User: The target is Peptidase M4 from Gammaproteobacteria: MAHESEKDLSSQVLDWVAQGRVLPLDSLLQRYQGRLDGRLLDLEVEQEGDRIIYELEILRQNGQVIEIKLDAATGEWLTDEGH

The starting nanobody, numbered sequentially along its chain, is: QVKLEESGGGLVQAGGSLRLSCAASGSTDSISIVGWFRQAPGKEREFVADIWLVIDITYYADSVKGRFTIYRDNYKNTVYLQMNSLKPEDTAVYYCNAKVLAAFKDYWGQGTQVTVSS

Predicted starting complex, target first:
């Protein structure tokens, strides 16, 4: 599979926010705050086709590491494993 | 840009306390997470504690849990690390880290030395 998710898109995020293409990440974090309790281990932005995805890796208080994907345009919480 | 200045380090006897300060200047409204890391001679830098400013969530390394407390003073754009019951093993340079998640950027302070004598 041609995999383009490793591109560093982070430099474009502020421009995309200004253009209205994506939501600011902090607003999405505030939306989901009750589900994000822990330590942020990693933060990435990826493009999958026409979608921009925020990916977060969080170490929960109980020691579990979870991976979270958010649709950057809509703020929709996406399931890790697809569907 | 964000600039960070740590202060409050010093020499203290085991069992004592210190409070570290991390004062932020510049684009401080954009800071999402402030954390403390430490590095002892010959060791890798390790996580100590952080606080997620937007949602007020804290996380602590197991080695400091119950002894250290991280908290903020948004009025002064300052995050503190209260360190109680200090041990010689806590001796290290302590670094403040600020994450601006919206810009995918990290900023680091210069570090402050904490030395705990037995």
């Amino acid at each position: 599979m041609a995999h383009e998710s490793e591109k560093d898109l982070s430099s474009q995020v502020l421009d995309w926010v200004a253009q209205g293409r994506v939501l600011p990440l902090d607003s999405l974090l505030q939306r989901y705050q009750g589900r994000l309790d822990g330590r942020l281990l990693d933060l990435e932005v990826e493009q999958e086709g026409d979608r921009i995805i925020y990916e977060l890796e969080i170490l929960r208080q109980n020691g579990q590491v979870i991976e979270i994907k958010l649709d950057a345009a809509t703020g929709e919480w996406l399931t890790d494993e697809g569907h | 840009q964000v600039k960070l200045e740590e202060s409050g380090g010093g020499l203290v006897q085991a069992g004592g306390s210190l409070r570290l300060s991390c004062a932020a200047s510049g684009s401080t409204d954009s800071i999402s997470i402030v954390g403390w890391f430490r590095q002892a001679p010959g060791k890798e830098r390790e996580f100590v504690a952080d606080i997620w400013l937007v949602i007020d969530i804290t996380y602590y390394a197991d080695s400091v849990k119950g002894r250290f407390t991280i908290y903020r003073d948004n009025y002064k754009n300052t995050v503190y690390l209260q360190m109680n019951s200090l041990k010689p093993e806590d001796t290290a340079v302590y670094y403040c880290n600020a994450k601006v998640l919206a810009a995918f950027k990290d900023y680091w302070g210069q570090g402050t030395q904490v030395t705990v004598s037995s």

Every structure and binding outcome here comes from computation rather than experiment.

As a first step, does the binder mutation I33V weaken the interaction with the target?

Expert: Yes, it weakens the predicted interaction. I33 in CDR1 rests against target L40, whereas valine, one carbon shorter, makes no steady contact. Binder I55 picks up target L36, but that apparently does not compensate. The starting design stays.

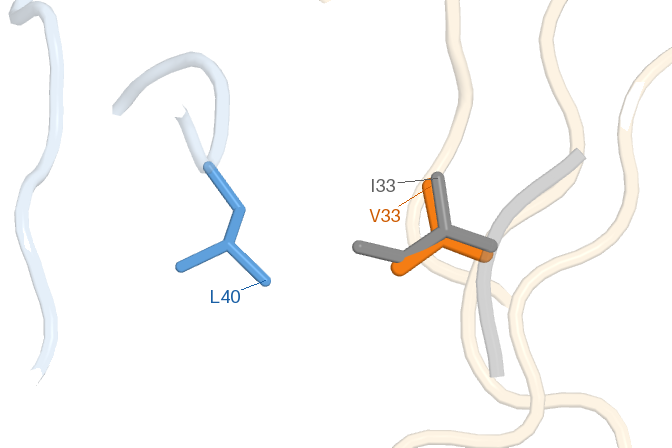
I33V beside target L40, with the old side chain gray, the new one orange and target residues blue. These views use one predicted model apiece and draw its polar contacts as dashes; a bond that most other predictions lack is treated as absent in the text.

User: Is binding gained or reduced with F104R?

Expert: Reduced, in the prediction. F104 in CDR3 nestles among target S10, V13, L43, E44, V45 and Y54. Arginine keeps only S10, and binder A103 loses target L14. This largely nonpolar pocket seems to suit a phenyl ring better than a flexible, charged chain, so F104 remains.

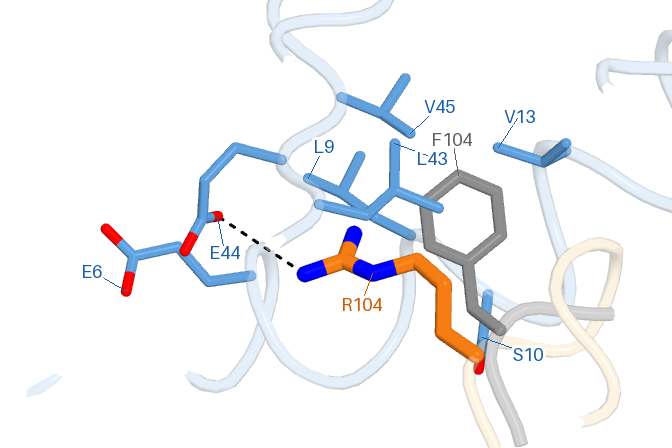
F104R with target S10, V13, L43, E44 and V45.

User: Predict the direction in which L101E shifts affinity.

Expert: Downward; predicted affinity drops sharply. L101 in CDR3 lies against target L40 and L43, while glutamate leaves both for target L14. Binder F104 also loses target E44. Burying a carboxylate among leucines is probably too costly, and the mutation is dropped.

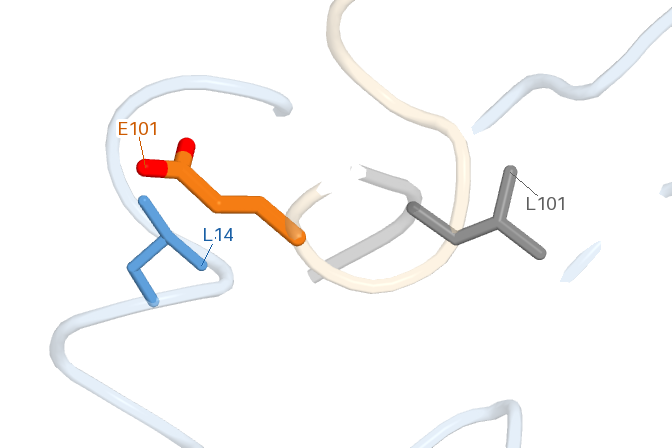
L101E near target L14, with the old binder laid onto the new pose.

User: Is binding lost with S32G?

Expert: No, predicted binding is about the same. Glycine removes the hydrogen bond from S32 in CDR1 to target D26, and binder L101 slips off target L40. The hydrogen bond therefore looks dispensable, but with nothing gained, the starting design remains the best design so far.

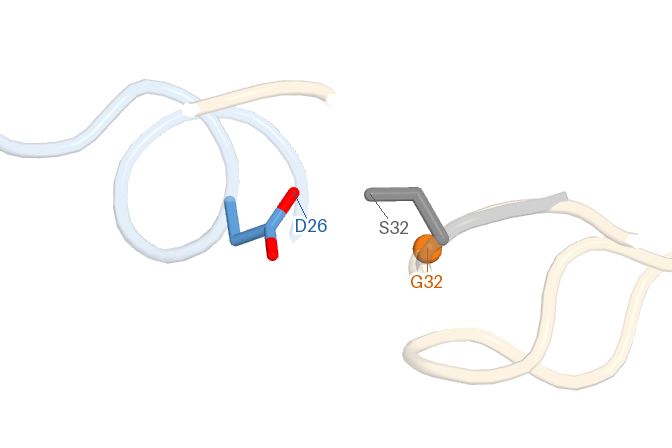
S32G beside target D26.

User: Do S30D and Y59E together weaken the interaction?

Expert: Yes, the modelled interaction is much weaker. Binder position 30 in CDR1 only grazes target D26 either way. Y59 in CDR2 spreads across target G38, R39, L59 and Q61, whereas glutamate retains just G38. The backbone hydrogen bond between binder T58 and target Q61 also goes. Losing the ring is the likelier cause, though this step does not separate the mutations. Neither is kept.

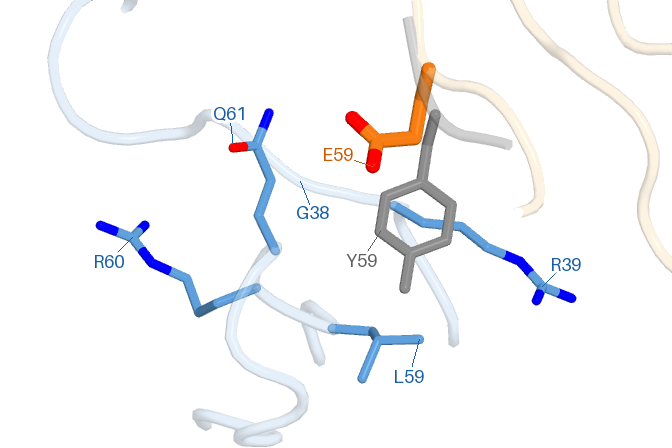
Y59E with target G38, R39, L59, R60 and Q61.

User: Is binding gained or reduced with I57S plus A102V?

Expert: Gained, according to the prediction. In CDR2, serine gives up the contact of I57 with target D37. In CDR3, A102 only brushes target V13 and L14, while valine settles against L14 and P24. Binder L101 also reaches target L25. Fuller nonpolar packing may help, as may removing a greasy side chain from beside an aspartate, but neither mutation can be credited alone. Both enter the best design so far.

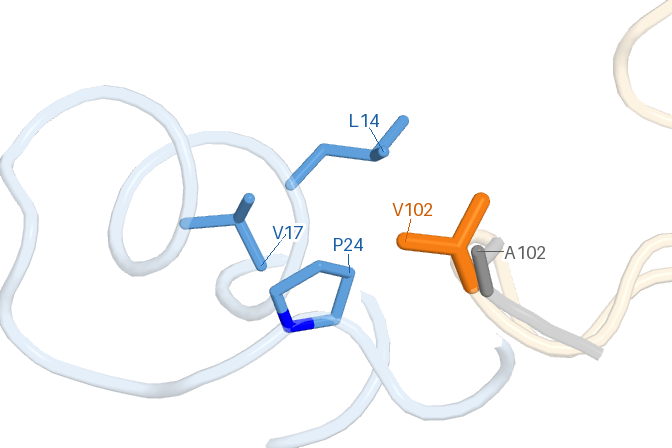
A102V with target L14, V17 and P24.

User: Which way does D29S shift affinity?

Expert: Neither way; computed affinity is essentially unchanged. This CDR1 position has no stable contact with the target as aspartate or serine, which probably explains why its charge matters little. The binder keeps D29.

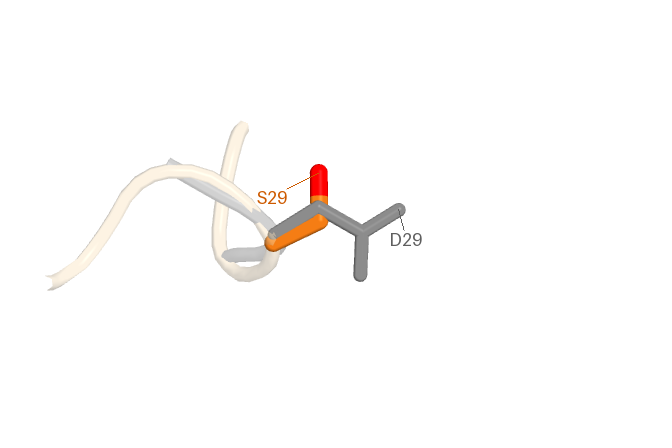
D29S, with no target residue close enough to be drawn.

User: Is binding lost with L101R?

Expert: Yes, predicted binding declines steeply. Leucine sits among target L25, L40 and L43, but arginine finds no steady partner, and binder V102 and A103 both lose target L14. New contacts from CDR2 do not make up for this. Both charges have now fared badly here, suggesting that the site needs a nonpolar side chain. L101 stays.

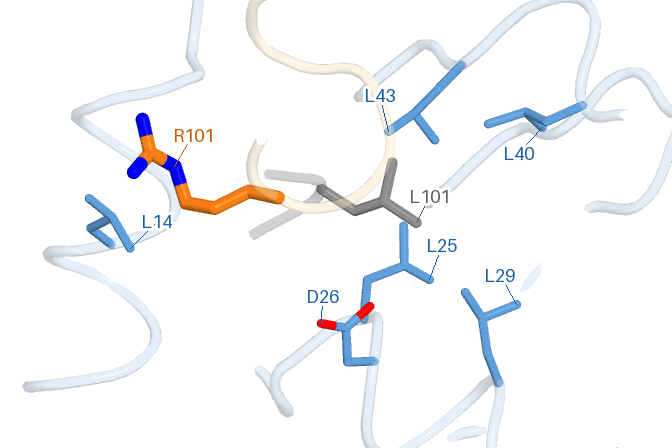
L101R with target L14, L25, L40 and L43.

User: Does Y59H with A103Y weaken the interaction?

Expert: Yes, the predicted interaction weakens greatly. Histidine forms hydrogen bonds to target D37 and the G38 backbone, but gives up the tyrosine's packing against target R39, L59 and Q61. In CDR3, Y103 touches target L14 as alanine does, while binder V102 loses that contact. The new hydrogen bonds may be a poor trade, or Y103 may crowd its neighbor. Both mutations are set aside.

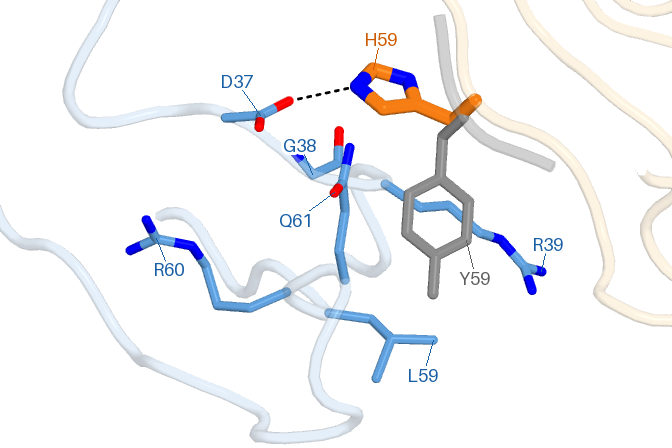
Y59H with target D37, G38, R39, L59 and Q61.

User: Is binding gained or reduced with Y59T and F104W?

Expert: Greatly reduced, as modelled. Threonine hydrogen-bonds to the target G38 backbone and still touches G38 and R39, but falls short of target L59 and Q61. Tryptophan keeps much of the phenylalanine's pocket, adding target E6 while losing V13 and Y54. Binder V102 also loses target P24. Either mutation could be responsible, and neither carries forward.

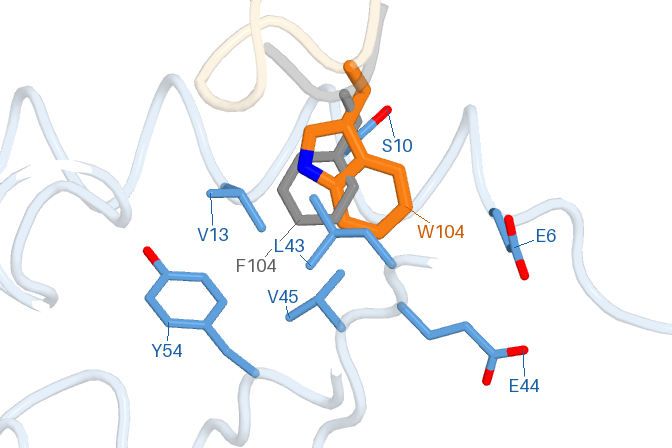
F104W with target E6, S10, V13, L43, E44, V45 and Y54.

User: Predict how S32P shifts affinity.

Expert: Downward; affinity is expected to fall a long way. Proline only skims target D26, where serine makes a hydrogen bond. Binder V54 also loses target D26, and V102 loses target P24. Since glycine gives up the same hydrogen bond without a clear penalty, proline's rigid backbone or ring bulk is the more plausible problem. S32 is retained.

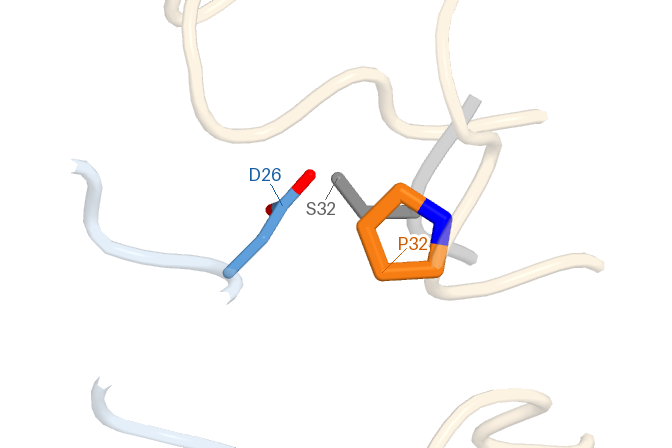
S32P beside target D26.

User: Is binding lost with I33V and F104V together?

Expert: Yes, computed binding declines heavily. V33 again fails to reach target L40, and V104 touches only target S10 in the pocket that phenylalanine fills. Binder V102 and A103 lose target P24 and L14, respectively. Both valines seem too short, though I33V is already unfavorable alone and the share due to F104V is uncertain. Neither is adopted.

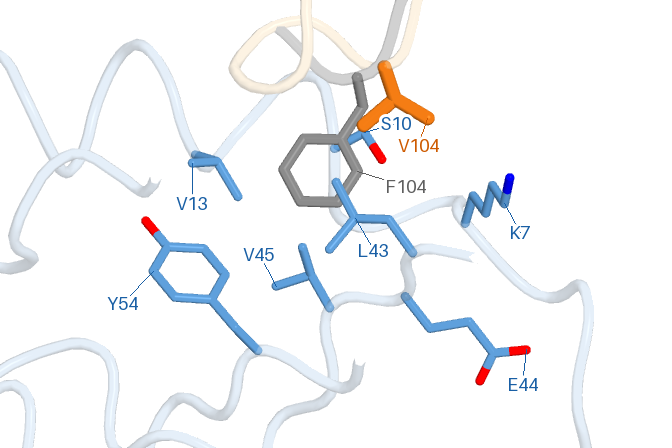
F104V with target S10, V13, L43, E44, V45 and Y54.

User: Does W52N weaken the interaction?

Expert: No, the predicted interaction tightens. W52 in CDR2 lies against target L29, L36, G38 and L40, while asparagine hardly reaches L29. That loss does not explain a gain, but other contacts appear: binder V54 meets target L29, S57 hydrogen-bonds to target D37, and V102 meets target D26. Removing the bulky indole may let the loops seat more closely. N52 joins S57 and V102 in the best design so far.

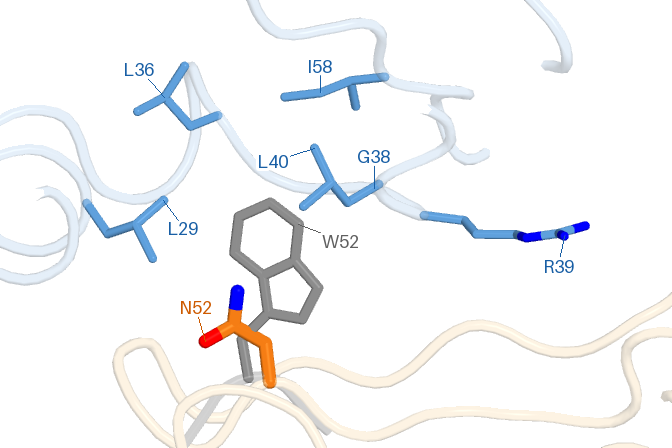
W52N with target L29, L36, G38 and L40.

User: Is binding gained or reduced with I55Q and F104L?

Expert: Reduced by a wide margin in the prediction. I55 in CDR2 leans on target L29, Q33 and D37, whereas glutamine merely brushes Q33. L104 keeps target E44, V45 and Y54 and adds L25, but loses S10, V13 and L43. The binder shifts, gaining a salt bridge from its D50 to target R39 and losing the hydrogen bond from its S32 to target D26. Altered packing in either loop could drive the move, and both mutations are discarded.

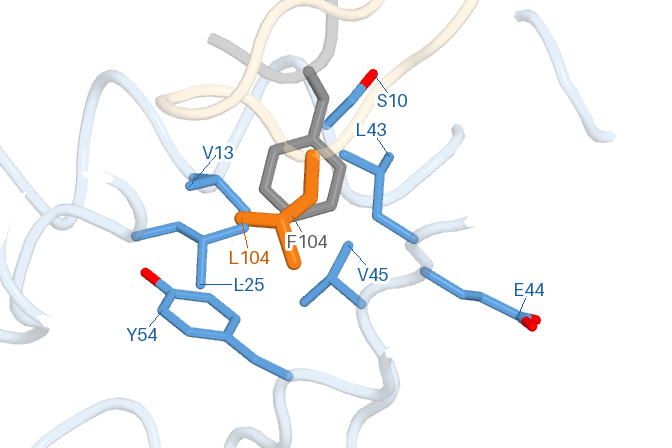
F104L with target S10, V13, L25, L43, E44, V45 and Y54.

User: In which direction do S32P and L101G move affinity?

Expert: Downward; predicted affinity drops severely. Beforehand, S32 hydrogen-bonds to target D26 and L101 contacts target L25, L40 and L43. The variant cannot be placed reliably on the target, so its contacts are unknown. S32P is damaging alone, and stripping away the leucine side chain plausibly adds to that. The best design so far is unchanged.

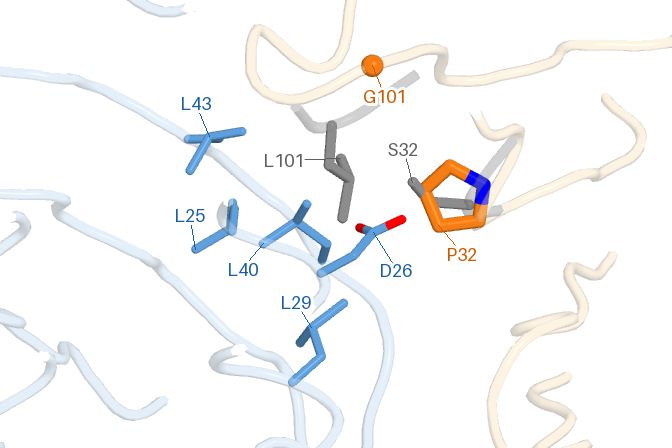
L101G and S32P with target L25, D26, L29, L40 and L43, the variant laid onto the earlier design's pose.

User: Is binding lost with I55N and F104K?

Expert: Yes, modelled binding falls substantially. N55 touches target Q33 and makes a backbone hydrogen bond with it, but loses target L29 and D37. K104 trades the phenylalanine's packing for contact with target L9 and salt bridges to D42 and E44. Binder D50 pairs with target R39, while the hydrogen bonds from binder S32, S57 and T58 disappear. The new charge pairs apparently cannot replace what the two mutations remove, so I55 and F104 stay.

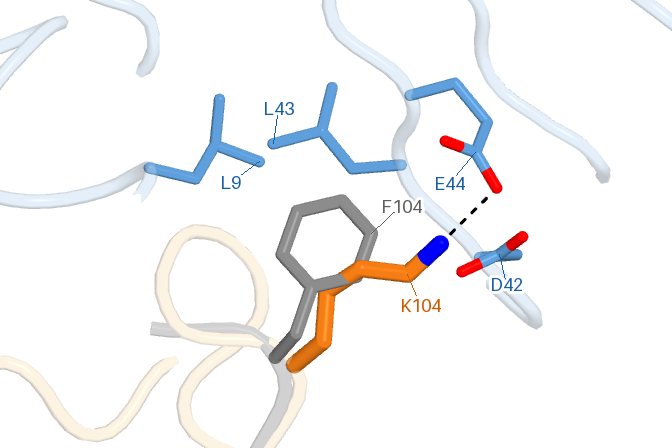
F104K with target L9, D42, L43 and E44, the old binder laid onto the new pose.

User: Does V102F weaken the interaction?

Expert: Yes, the predicted interaction is far weaker. Phenylalanine keeps the valine's contacts with target L14 and P24 but loses D26, and binder I55 loses target D37. These modest changes do not fully explain so large a drop, though the ring may be too bulky for the site. V102 is kept.

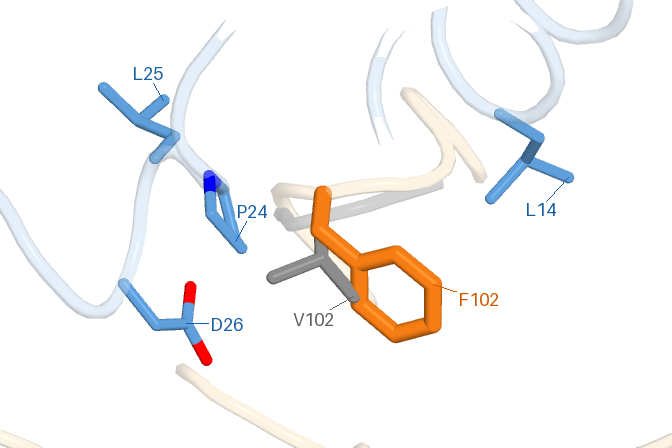
V102F with target L14, P24, L25 and D26.

User: Which design comes out best overall?

Expert: The one carrying W52N, I57S and A102V, which is predicted to bind far better than the starting design and has a confidently modelled interface.

Its sequence is: QVKLEESGGGLVQAGGSLRLSCAASGSTDSISIVGWFRQAPGKEREFVADINLVIDSTYYADSVKGRFTIYRDNYKNTVYLQMNSLKPEDTAVYYCNAKVLVAFKDYWGQGTQVTVSS

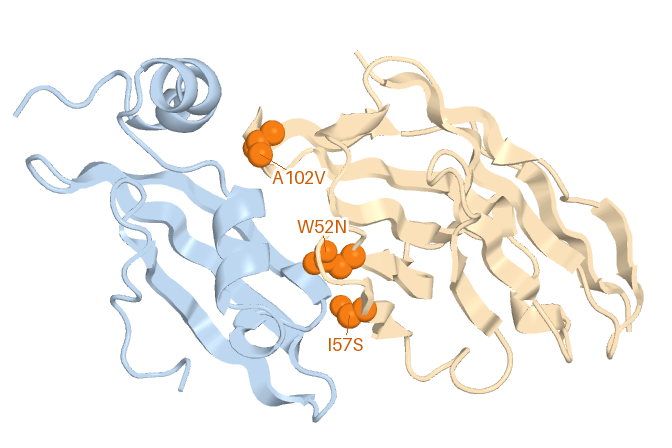
The whole final complex, with the target pale blue, the binder pale orange and the side chains that differ from the start as orange spheres.

User: What does this target want from a binder?

Expert: The predictions favor closely fitted nonpolar side chains in CDR3: F104 in the pocket around target V13, L43, V45 and Y54, L101 against target L25, L40 and L43, and a compact V102 beside target L14 and P24. In CDR1, they favor I33, which is long enough to reach target L40. Binder position 32 tolerates serine or glycine.

In CDR2, they favor Y59 across target G38, R39, L59 and Q61, and I55 against target L29, Q33 and D37, although the evidence for both comes only from paired mutations. Asparagine is preferred to tryptophan at binder position 52, in a setting where S57 can hydrogen-bond to target D37.

The predictions argue against charge at binder positions 101 and 104, proline at 32, a shorter side chain at 33 and a bulky ring at 102. They also disfavor the variants that exchange the broad packing of Y59 or F104 for new hydrogen bonds or salt bridges.